Target, a heme-binding protein: MGITLEQAQAAVKAAHEKSLEMGVKMNIAVVDAGANLTAFARMDDAWLGSLDISIKKAKTARFFDMPTGAIGGLSQPGGSLFGIEHSNGGLITFPGGIPIKDASGKVIGAIGVSGDSVENDHTVAEAGAQAVGGR

Starting antibody Fv: VH: EVQLVQSGAEVKKPGSSVKVSCKASGGSIRDQAISWVRQAPGQGLEWMGGIYVLENYINYAQKFQGRVTITADESTSTAYMELSSLRSEDTAVYYCARMPKNDTTGIDSWGQGTLVTVSS VL: NFMLTQPHSVSESPGKTVTISCTRSSGSIGISTVYWYQQRPGSAPTTVIYRNSNRPSGVPDRFSGSIDSSSNSASLTISGLKTEDEADYYCQSTEIFPTRLVFGGGTKLTVL

Predicted structure:
Amino acid sequence: MGITLEQAQAAVKAAHEKSLEMGVKMNIAVVDAGANLTAFARMDDAWLGSLDISIKKAKTARFFDMPTGAIGGLSQPGGSLFGIEHSNGGLITFPGGIPIKDASGKVIGAIGVSGDSVENDHTVAEAGAQAVGGR
Amino acid sequence: EVQLVQSGAEVKKPGSSVKVSCKASGGSIRDQAISWVRQAPGQGLEWMGGIYVLENYINYAQKFQGRVTITADESTSTAYMELSSLRSEDTAVYYCARMPKNDTTGIDSWGQGTLVTVSS
Amino acid sequence: NFMLTQPHSVSESPGKTVTISCTRSSGSIGISTVYWYQQRPGSAPTTVIYRNSNRPSGVPDRFSGSIDSSSNSASLTISGLKTEDEADYYCQSTEIFPTRLVFGGGTKLTVL
């Protein structure tokens, strides 16, 4: 069973609250088990370019069931997956996208966050993901 | 340059657990990936698992799945490996090792190793 | 799942050249990059070759790495052998999705 709309909205809310706490402006996207956009928020004055990036971070994390930053370690020039970001209509291979898991560890969706440093993007994404599965 | 300094040698009884620490100096561990590799006496290198610290994304070797737990504490720049249900064949030197953030398919820096001896 | 096979031992005289092979059992050697590690007795390993053929800072240029697609293998070549090169050498490659490091069995190099 995939993430529900109510759970997706809870993830966005938690990520937004974390963004306010950290003083950053984010685009926050949650996709369901089929990688379909289910909830989204753009904070006022967040970068326009980060809107598409946040959605693609969420999709990328769901497509591969791994954090987008971990893919980056495989996809740099000279790496085995160099160029992977051109597949699937565009992937994001740097931090800020995380699978969302239920209590049993099953991936039910993913969250993508973009608008600041990649480390801050990931921290905000983590806060959103934890609101759903607690993990 | 980041240096990896591991905790000291341990002697353990069968059935117990051991937790080995690996402290990074000269930089933050947050944006690093840390691998754990062991070497039994007279044997080769054996990968146990690794952690992408920022993402808290962990891969375990199938052989150790269920017995090994890998964690990291960003505030102390320390990674940990805990191996449970120890047996005499777990006697080995345990290494932590850094994988470059731009290439996590290999190791660029090794800790000094921690000897864990499991005996009755 | 693949294995990396190395000779158990090799030996050669000071000043000469030695080559240590690392053969991949399944899938092309070229799918993932190969690393080489040196381990002197009683010491932790150190990285001497990364990404097939590159040397980390401080590794002498007499160490070189190469790939041979026709034999599905990687090689570590050490020229101008010195007695301090006497060590165990391990090759390593990586299985992807999920990422898993695979080590060769190791080769003991003796410098006679």
């Amino acid at each position: 069973m995939g993430i529900t709309l109510e759970q997706a909205q809870a993830a966005v809310k938690a990520a937004h609250e974390k963004s306010l706490e950290m003083g950053v402006k984010m685009n926050i996207a949650v996709v369901d088990a089929g990688a379909n956009l289910t909830a989204f928020a753009r904070m006022d004055d967040a970068w326009l370019g980060s809107l598409d990036i946040s959605i693609k971070k969420a999709k990328t994390a769901r497509f591969f069931d791994m954090p987008t930053g971990a893919i980056g370690g495989l996809s740099q020039p000279g790496g085995s997956l160099f160029g992977i970001e051109h597949s699937n209509g565009g992937l994001i291979t740097f931090p800020g996208g995380i699978p969302i898991k239920d209590a049993s560890g099953k991936v039910i969706g993913a969250i993508g966050v973009s608008g600041d440093s990649v480390e801050n993007d990931h921290t905000v994404a983590e806060a959103g993901a934890q609101a759903v599965g607690g993990r | 340059e980041v240096q990896l300094v591991q905790s000291g040698a341990e002697v353990k009884k069968p059935g117990s657990s051991v937790k080995v620490s690996c402290k990074a100096s000269g930089g933050s561990i947050r944006d690093q990936a840390i691998s754990w590799v062991r070497q039994a006496p007279g044997q080769g290198l054996e990968w146990m698992g690794g952690i992408y610290v920022l993402e808290n994304y962990i891969n375990y070797a199938q052989k150790f799945q269920g017995r090994v737990t890998i964690t990291a504490d960003e505030s102390t720049s320390t990674a940990y490996m805990e191996l449970s249900s120890l047996r005499s064949e777990d006697t080995a030197v345990y290494y932590c090792a850094r994988m470059p953030k731009n290439d996590t398919t290999g190791i660029d820096s090794w800790g000094q190793g921690t000897l864990v001896t499991v005996s009755s | 799942n693949f294995m990396l096979t190395q000779p158990h031992s090799v030996s050669e005289s000071p000043g000469k050249t030695v080559t240590i092979s690392c053969t991949r059992s399944s899938g092309s050697i070229g799918i993932s990059t190969v690393y080489w590690y040196q381990q002197r007795p009683g010491s932790a390993p150190t990285t001497v070759i990364y990404r097939n053929s590159n040397r980390p800072s401080g590794v002498p240029d007499r160490f070189s790495g190469s790939i041979d697609s026709s034999s599905n293998s990687a090689s570590l070549t050490i020229s101008g052998l010195k007695t301090e090169d006497e060590a165990d050498y391990y090759c390593q490659s990586t299985e992807i999705f999920p990422t898993r490091l695979v080590f060769g069995g190791g080769t003991k190099l003796t410098v006679l």

The site was a patch of helices and loops spanning target F64 to L81, together with P95, E119 and H122. Binder residues are marked HC (heavy chain) or LC (light chain) and numbered sequentially along each chain, not by an antibody scheme; unmarked residues belong to the target. At the start, CDR-H2 lay against M66, P67, G69, A70, P95, E119 and H122, and CDR-H3 met G73 and Q76. The light chain reached the loop around S80 and the nonpolar side chains of F64, M66 and L81. All structures and binding effects here came from computation, not measurement.

HC L54F, in CDR-H2, was computed to be favorable. The leucine had rested against P95, E119 and H122, with a hydrogen bond from its backbone to H122. Phenylalanine kept all three neighbors without that bond, so its broad, flat ring probably fitted the proline and histidine rings better. This mutant became the parent sequence.

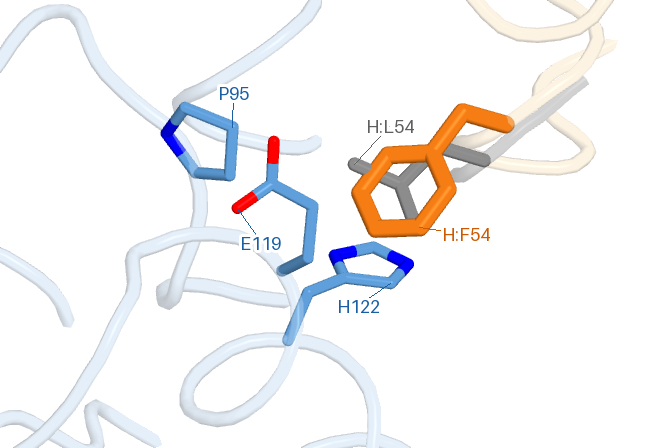
HC L54F with target P95, E119 and H122, showing the old side chain in gray, the new one in orange and target residues in blue. Throughout, dashed lines are the polar contacts of just the one model drawn; the text counts only contacts that most of the models share.

With HC F54N, the antibody was far less likely to bind, by the model. Whereas phenylalanine had covered P95, E119 and H122, the asparagine mutant could not be placed reliably on the target. A small polar amide was presumably a poor substitute for a large nonpolar surface, and HC F54 stayed.

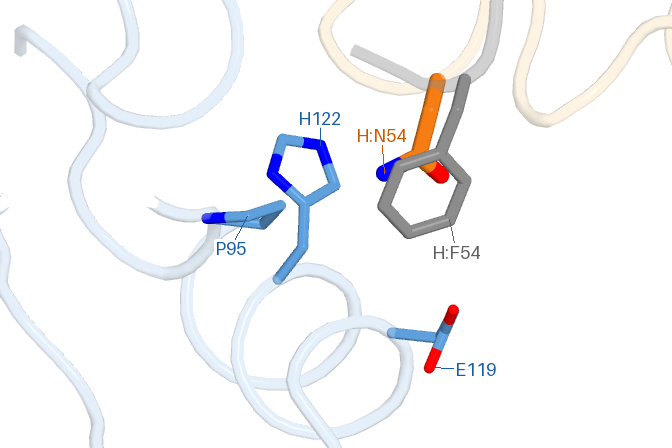
HC F54N beside target P95, E119 and H122.

The CDR-H3 mutation HC D108Y was computed to be about neutral and was not kept. Neither aspartate nor tyrosine made lasting contact with the target, which may be why so large a change in size and charge mattered little.

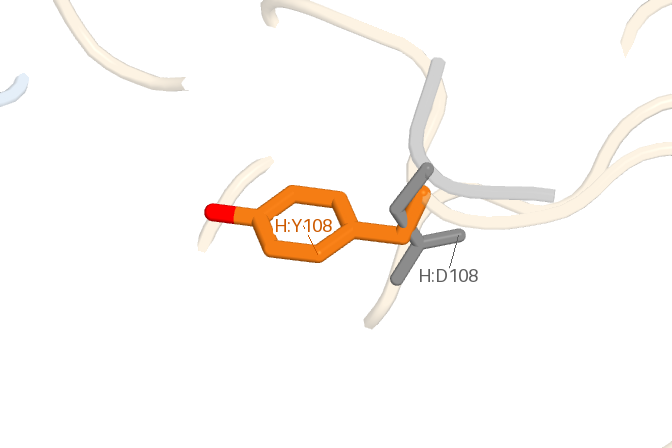
HC D108Y, with no target residue near enough to draw.

LC I31G, in CDR-L1, was superior to the parent sequence by the score. Both residues only grazed S80, but the backbone of nearby LC T33 gained a hydrogen bond to it. Replacing a branched side chain with flexible glycine may have let the loop settle differently. The mutation joined HC L54F in the parent sequence.

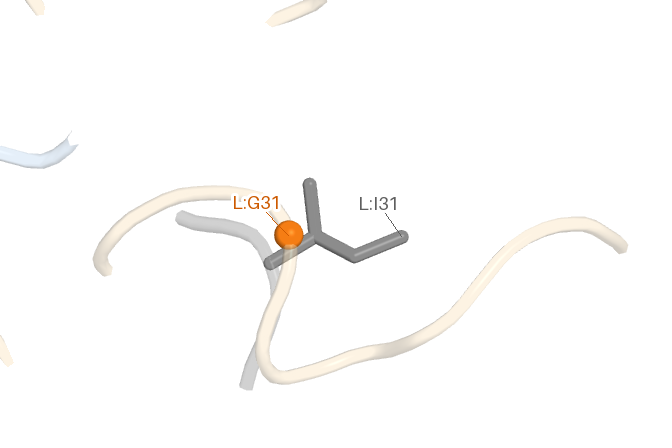
LC I31G, with no target residue within drawing range.

The score barely distinguished LC T94S from the parent sequence, so the threonine stayed. This CDR-L3 position had no persistent target contact with or without its methyl group. Elsewhere, HC T104 lost its packing against G73 and a hydrogen bond to that residue's backbone, at no evident cost.

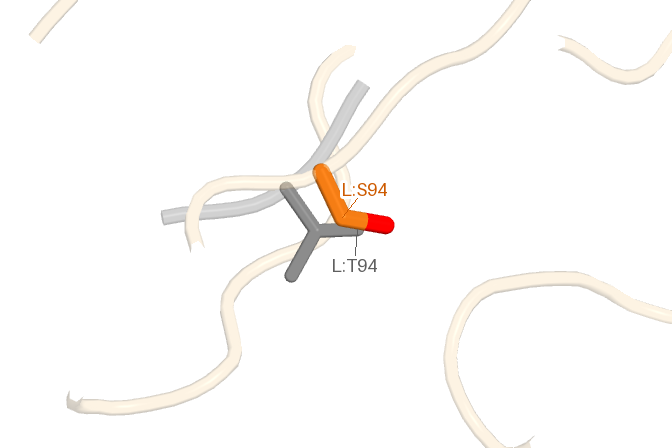
LC T94S, with no target residue close enough to show.

LC S32Q was about as likely to bind as the parent sequence, by the model, and was set aside. Serine had only brushed S80, while the longer glutamine reached from CDR-L1 to form a hydrogen bond with it. However, the backbone of LC T33 lost its own bond to S80, so one interaction may simply have replaced another.

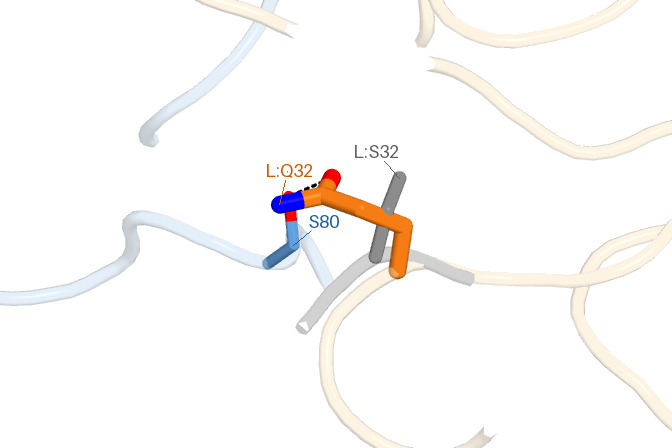
LC S32Q next to target S80.

The LC F97Y mutant was expected to be a weaker binder. In CDR-L3, phenylalanine had nestled against F64, M66 and L81. Tyrosine still met F64 and gained packing and a hydrogen bond with D65, but it left M66 and L81. The new polar contact apparently did not repay the loss of two hydrophobic partners, and LC F97 was retained.

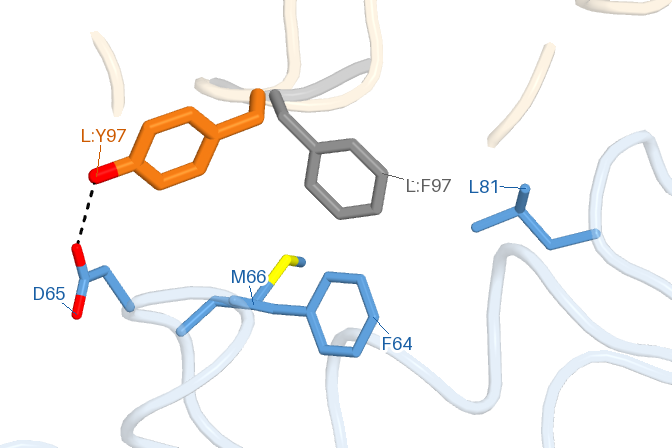
LC F97Y among target F64, D65, M66 and L81.

HC D103S, in CDR-H3, was computed to be unfavorable and was dropped. Aspartate and serine each made only slight contact with G73, but in the mutant LC R51 lost its hydrogen bond to the P77 backbone. The negative charge may have helped hold that arginine in position, an indirect role for a residue with little target contact.

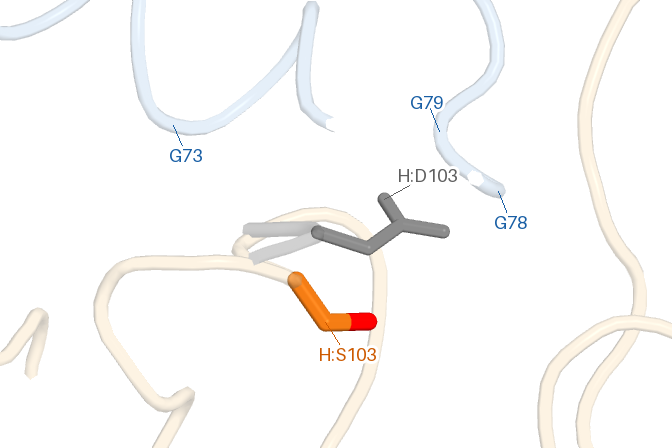
HC D103S with target G73, G78 and G79.

By the score, HC F54Y was inferior to the parent sequence. Tyrosine preserved the contacts with P95, E119 and H122 and added a hydrogen bond to the E119 backbone, while HC E55 gained contact with A70. These gains did not explain the result, though the cost of taking a hydroxyl out of water might. Phenylalanine remained.

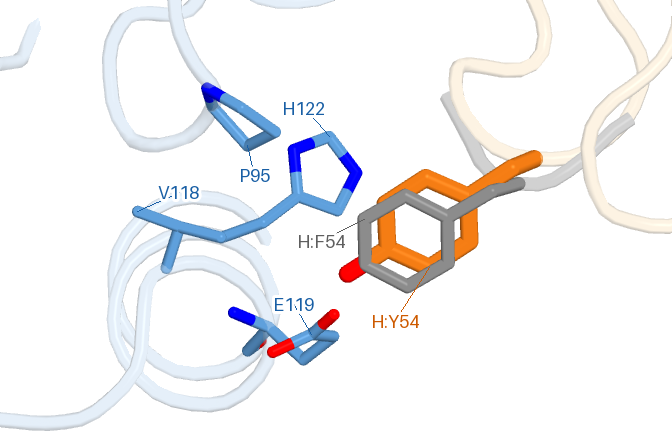
HC F54Y with target P95, V118, E119 and H122.

HC D103T gave what was expected to be a much weaker binder, and it was discarded. Like aspartate, threonine only skimmed G73, and as with serine, the bond from LC R51 to the P77 backbone disappeared. Both mutants were consistent with a supporting role for the carboxylate. Threonine's branching may have strained the loop as well, but the contacts did not account for its larger penalty.

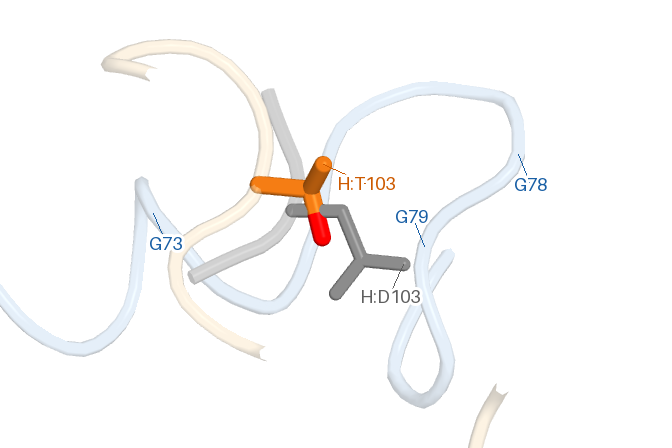
HC D103T near target G73, G78 and G79.

In CDR-H1, HC R30S was computed to make little difference and was not adopted. Arginine had lightly touched E119, whereas serine had no stable target contact, and HC F54 lost its packing against P95. Despite their opposite charges, the arginine and E119 did not appear to be an important pair.

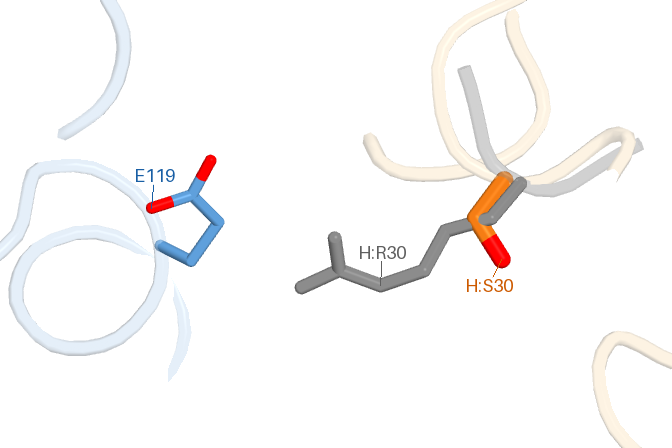
HC R30S with target E119.

LC T33S came out roughly level by the score, leaving the parent sequence unchanged. The threonine's backbone hydrogen bond to S80 gave way to glancing contacts between serine and both G78 and S80. That bond therefore seemed dispensable, which cast doubt on it as the explanation for LC I31G.

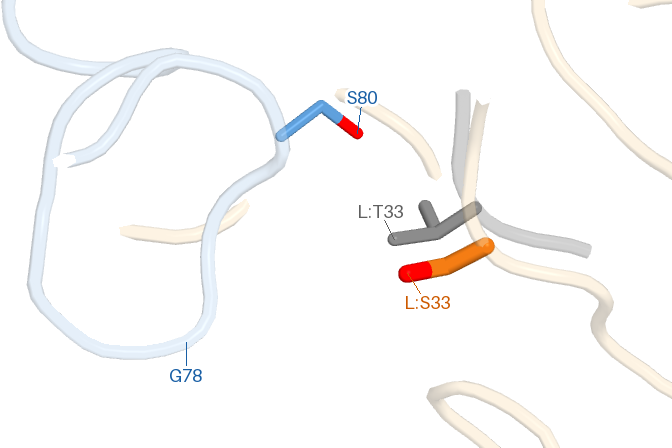
LC T33S beside target G78 and S80.

HC T105A made the antibody more likely to bind, by the model. This CDR-H3 threonine had sat at the edge of L74 and S80. Alanine kept only the faint L74 contact, and the backbone bond from LC T33 to S80 was lost. No new contact explained the gain, although a smaller, nonpolar side chain may have been easier to accommodate near the leucine. The mutation was added to the parent sequence.

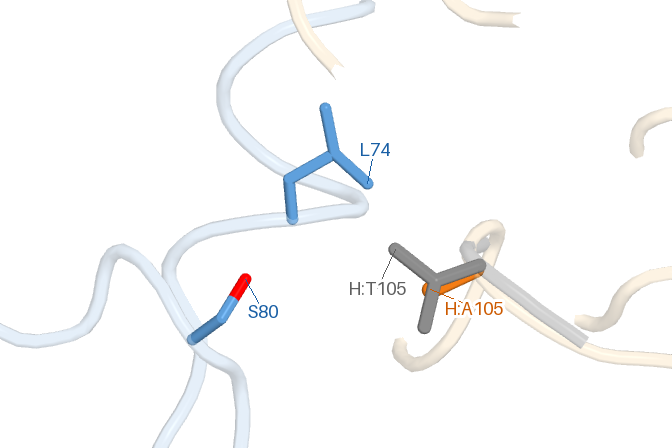
HC T105A with target L74 and S80.

HC Y57N was computed to be strongly unfavorable. The CDR-H2 tyrosine had spanned M66, P67 and A70, while asparagine reached only P67. HC E55 picked up hydrogen bonds to the backbones of G69 and A70, but these evidently could not replace a ring lying across a nonpolar surface. HC Y57 was kept.

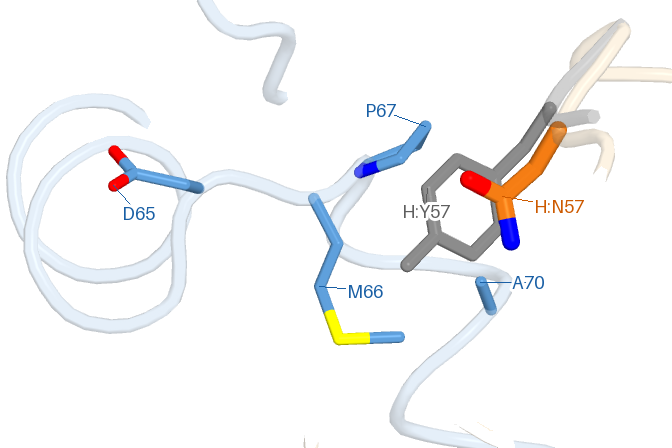
HC Y57N with target D65, M66, P67 and A70.

A binder of similar strength was expected from HC N102T, which was not carried forward. The CDR-H3 asparagine had leaned on Q76, whereas threonine made only marginal contact with G73 and Q76. HC F54 also lost its packing against P95. Neither loss seemed to matter much in this setting.

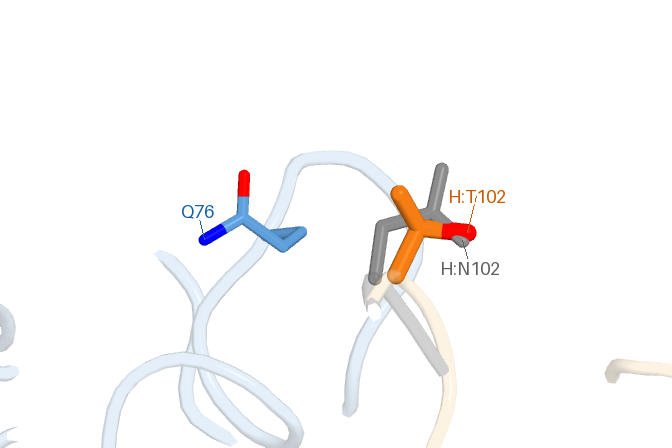
HC N102T next to target Q76.

The HC E55N mutant was far inferior by the score and was rejected. Glutamate had stretched from CDR-H2 along P67, G69 and H122. The shorter, neutral asparagine kept P67 and H122 and formed a hydrogen bond to the histidine, but lost G69. Reach, charge or both may have mattered, and this mutation could not separate them.

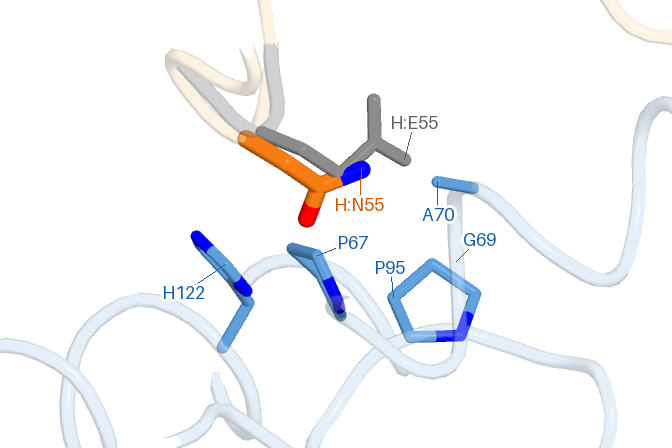
HC E55N among target P67, G69, A70, P95 and H122.

The best design carried HC L54F, HC T105A and LC I31G: VH: EVQLVQSGAEVKKPGSSVKVSCKASGGSIRDQAISWVRQAPGQGLEWMGGIYVFENYINYAQKFQGRVTITADESTSTAYMELSSLRSEDTAVYYCARMPKNDTAGIDSWGQGTLVTVSS VL: NFMLTQPHSVSESPGKTVTISCTRSSGSIGGSTVYWYQQRPGSAPTTVIYRNSNRPSGVPDRFSGSIDSSSNSASLTISGLKTEDEADYYCQSTEIFPTRLVFGGGTKLTVL

It was expected to be a far stronger binder than the starting Fv, and its interface was predicted with moderate confidence.

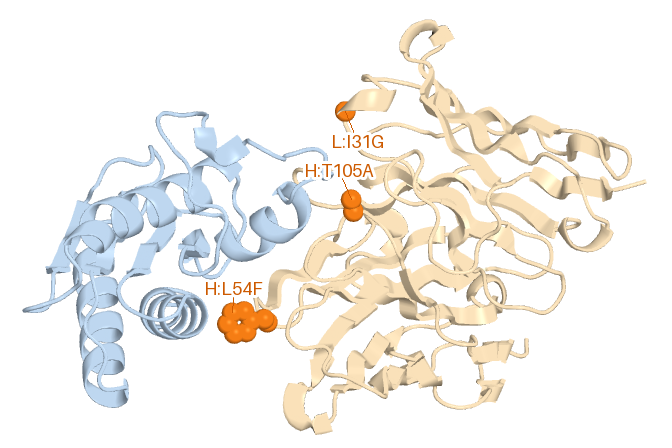
The whole final complex, with the target in pale blue, the binder in pale orange and side chains that differ from the start as orange spheres.

Overall, the predictions favored aromatic rings on three patches: HC F54 against P95, E119 and H122; HC Y57 across M66, P67 and A70; and LC F97 against F64, M66 and L81. They also favored keeping two acidic residues, HC E55 along P67, G69 and H122, and HC D103, which may have supported the bond from LC R51 to the P77 backbone. Near L74 and S80, the small residues HC A105 and LC G31 were preferred to their branched predecessors. HC Y52 on A70, HC T104 on G73 and LC I96 on L81 also belonged to the modelled interface, but like LC R51 they were never varied. HC positions 30, 102 and 108 and LC positions 32, 33 and 94 each tolerated the one substitution tried.

The predictions disfavored asparagine at HC 54, 55 or 57, serine or threonine at HC 103, and a hydroxyl on the phenylalanine at HC 54 or LC 97. At this site, they favored preserving broad side-chain packing over trading it for an extra hydrogen bond.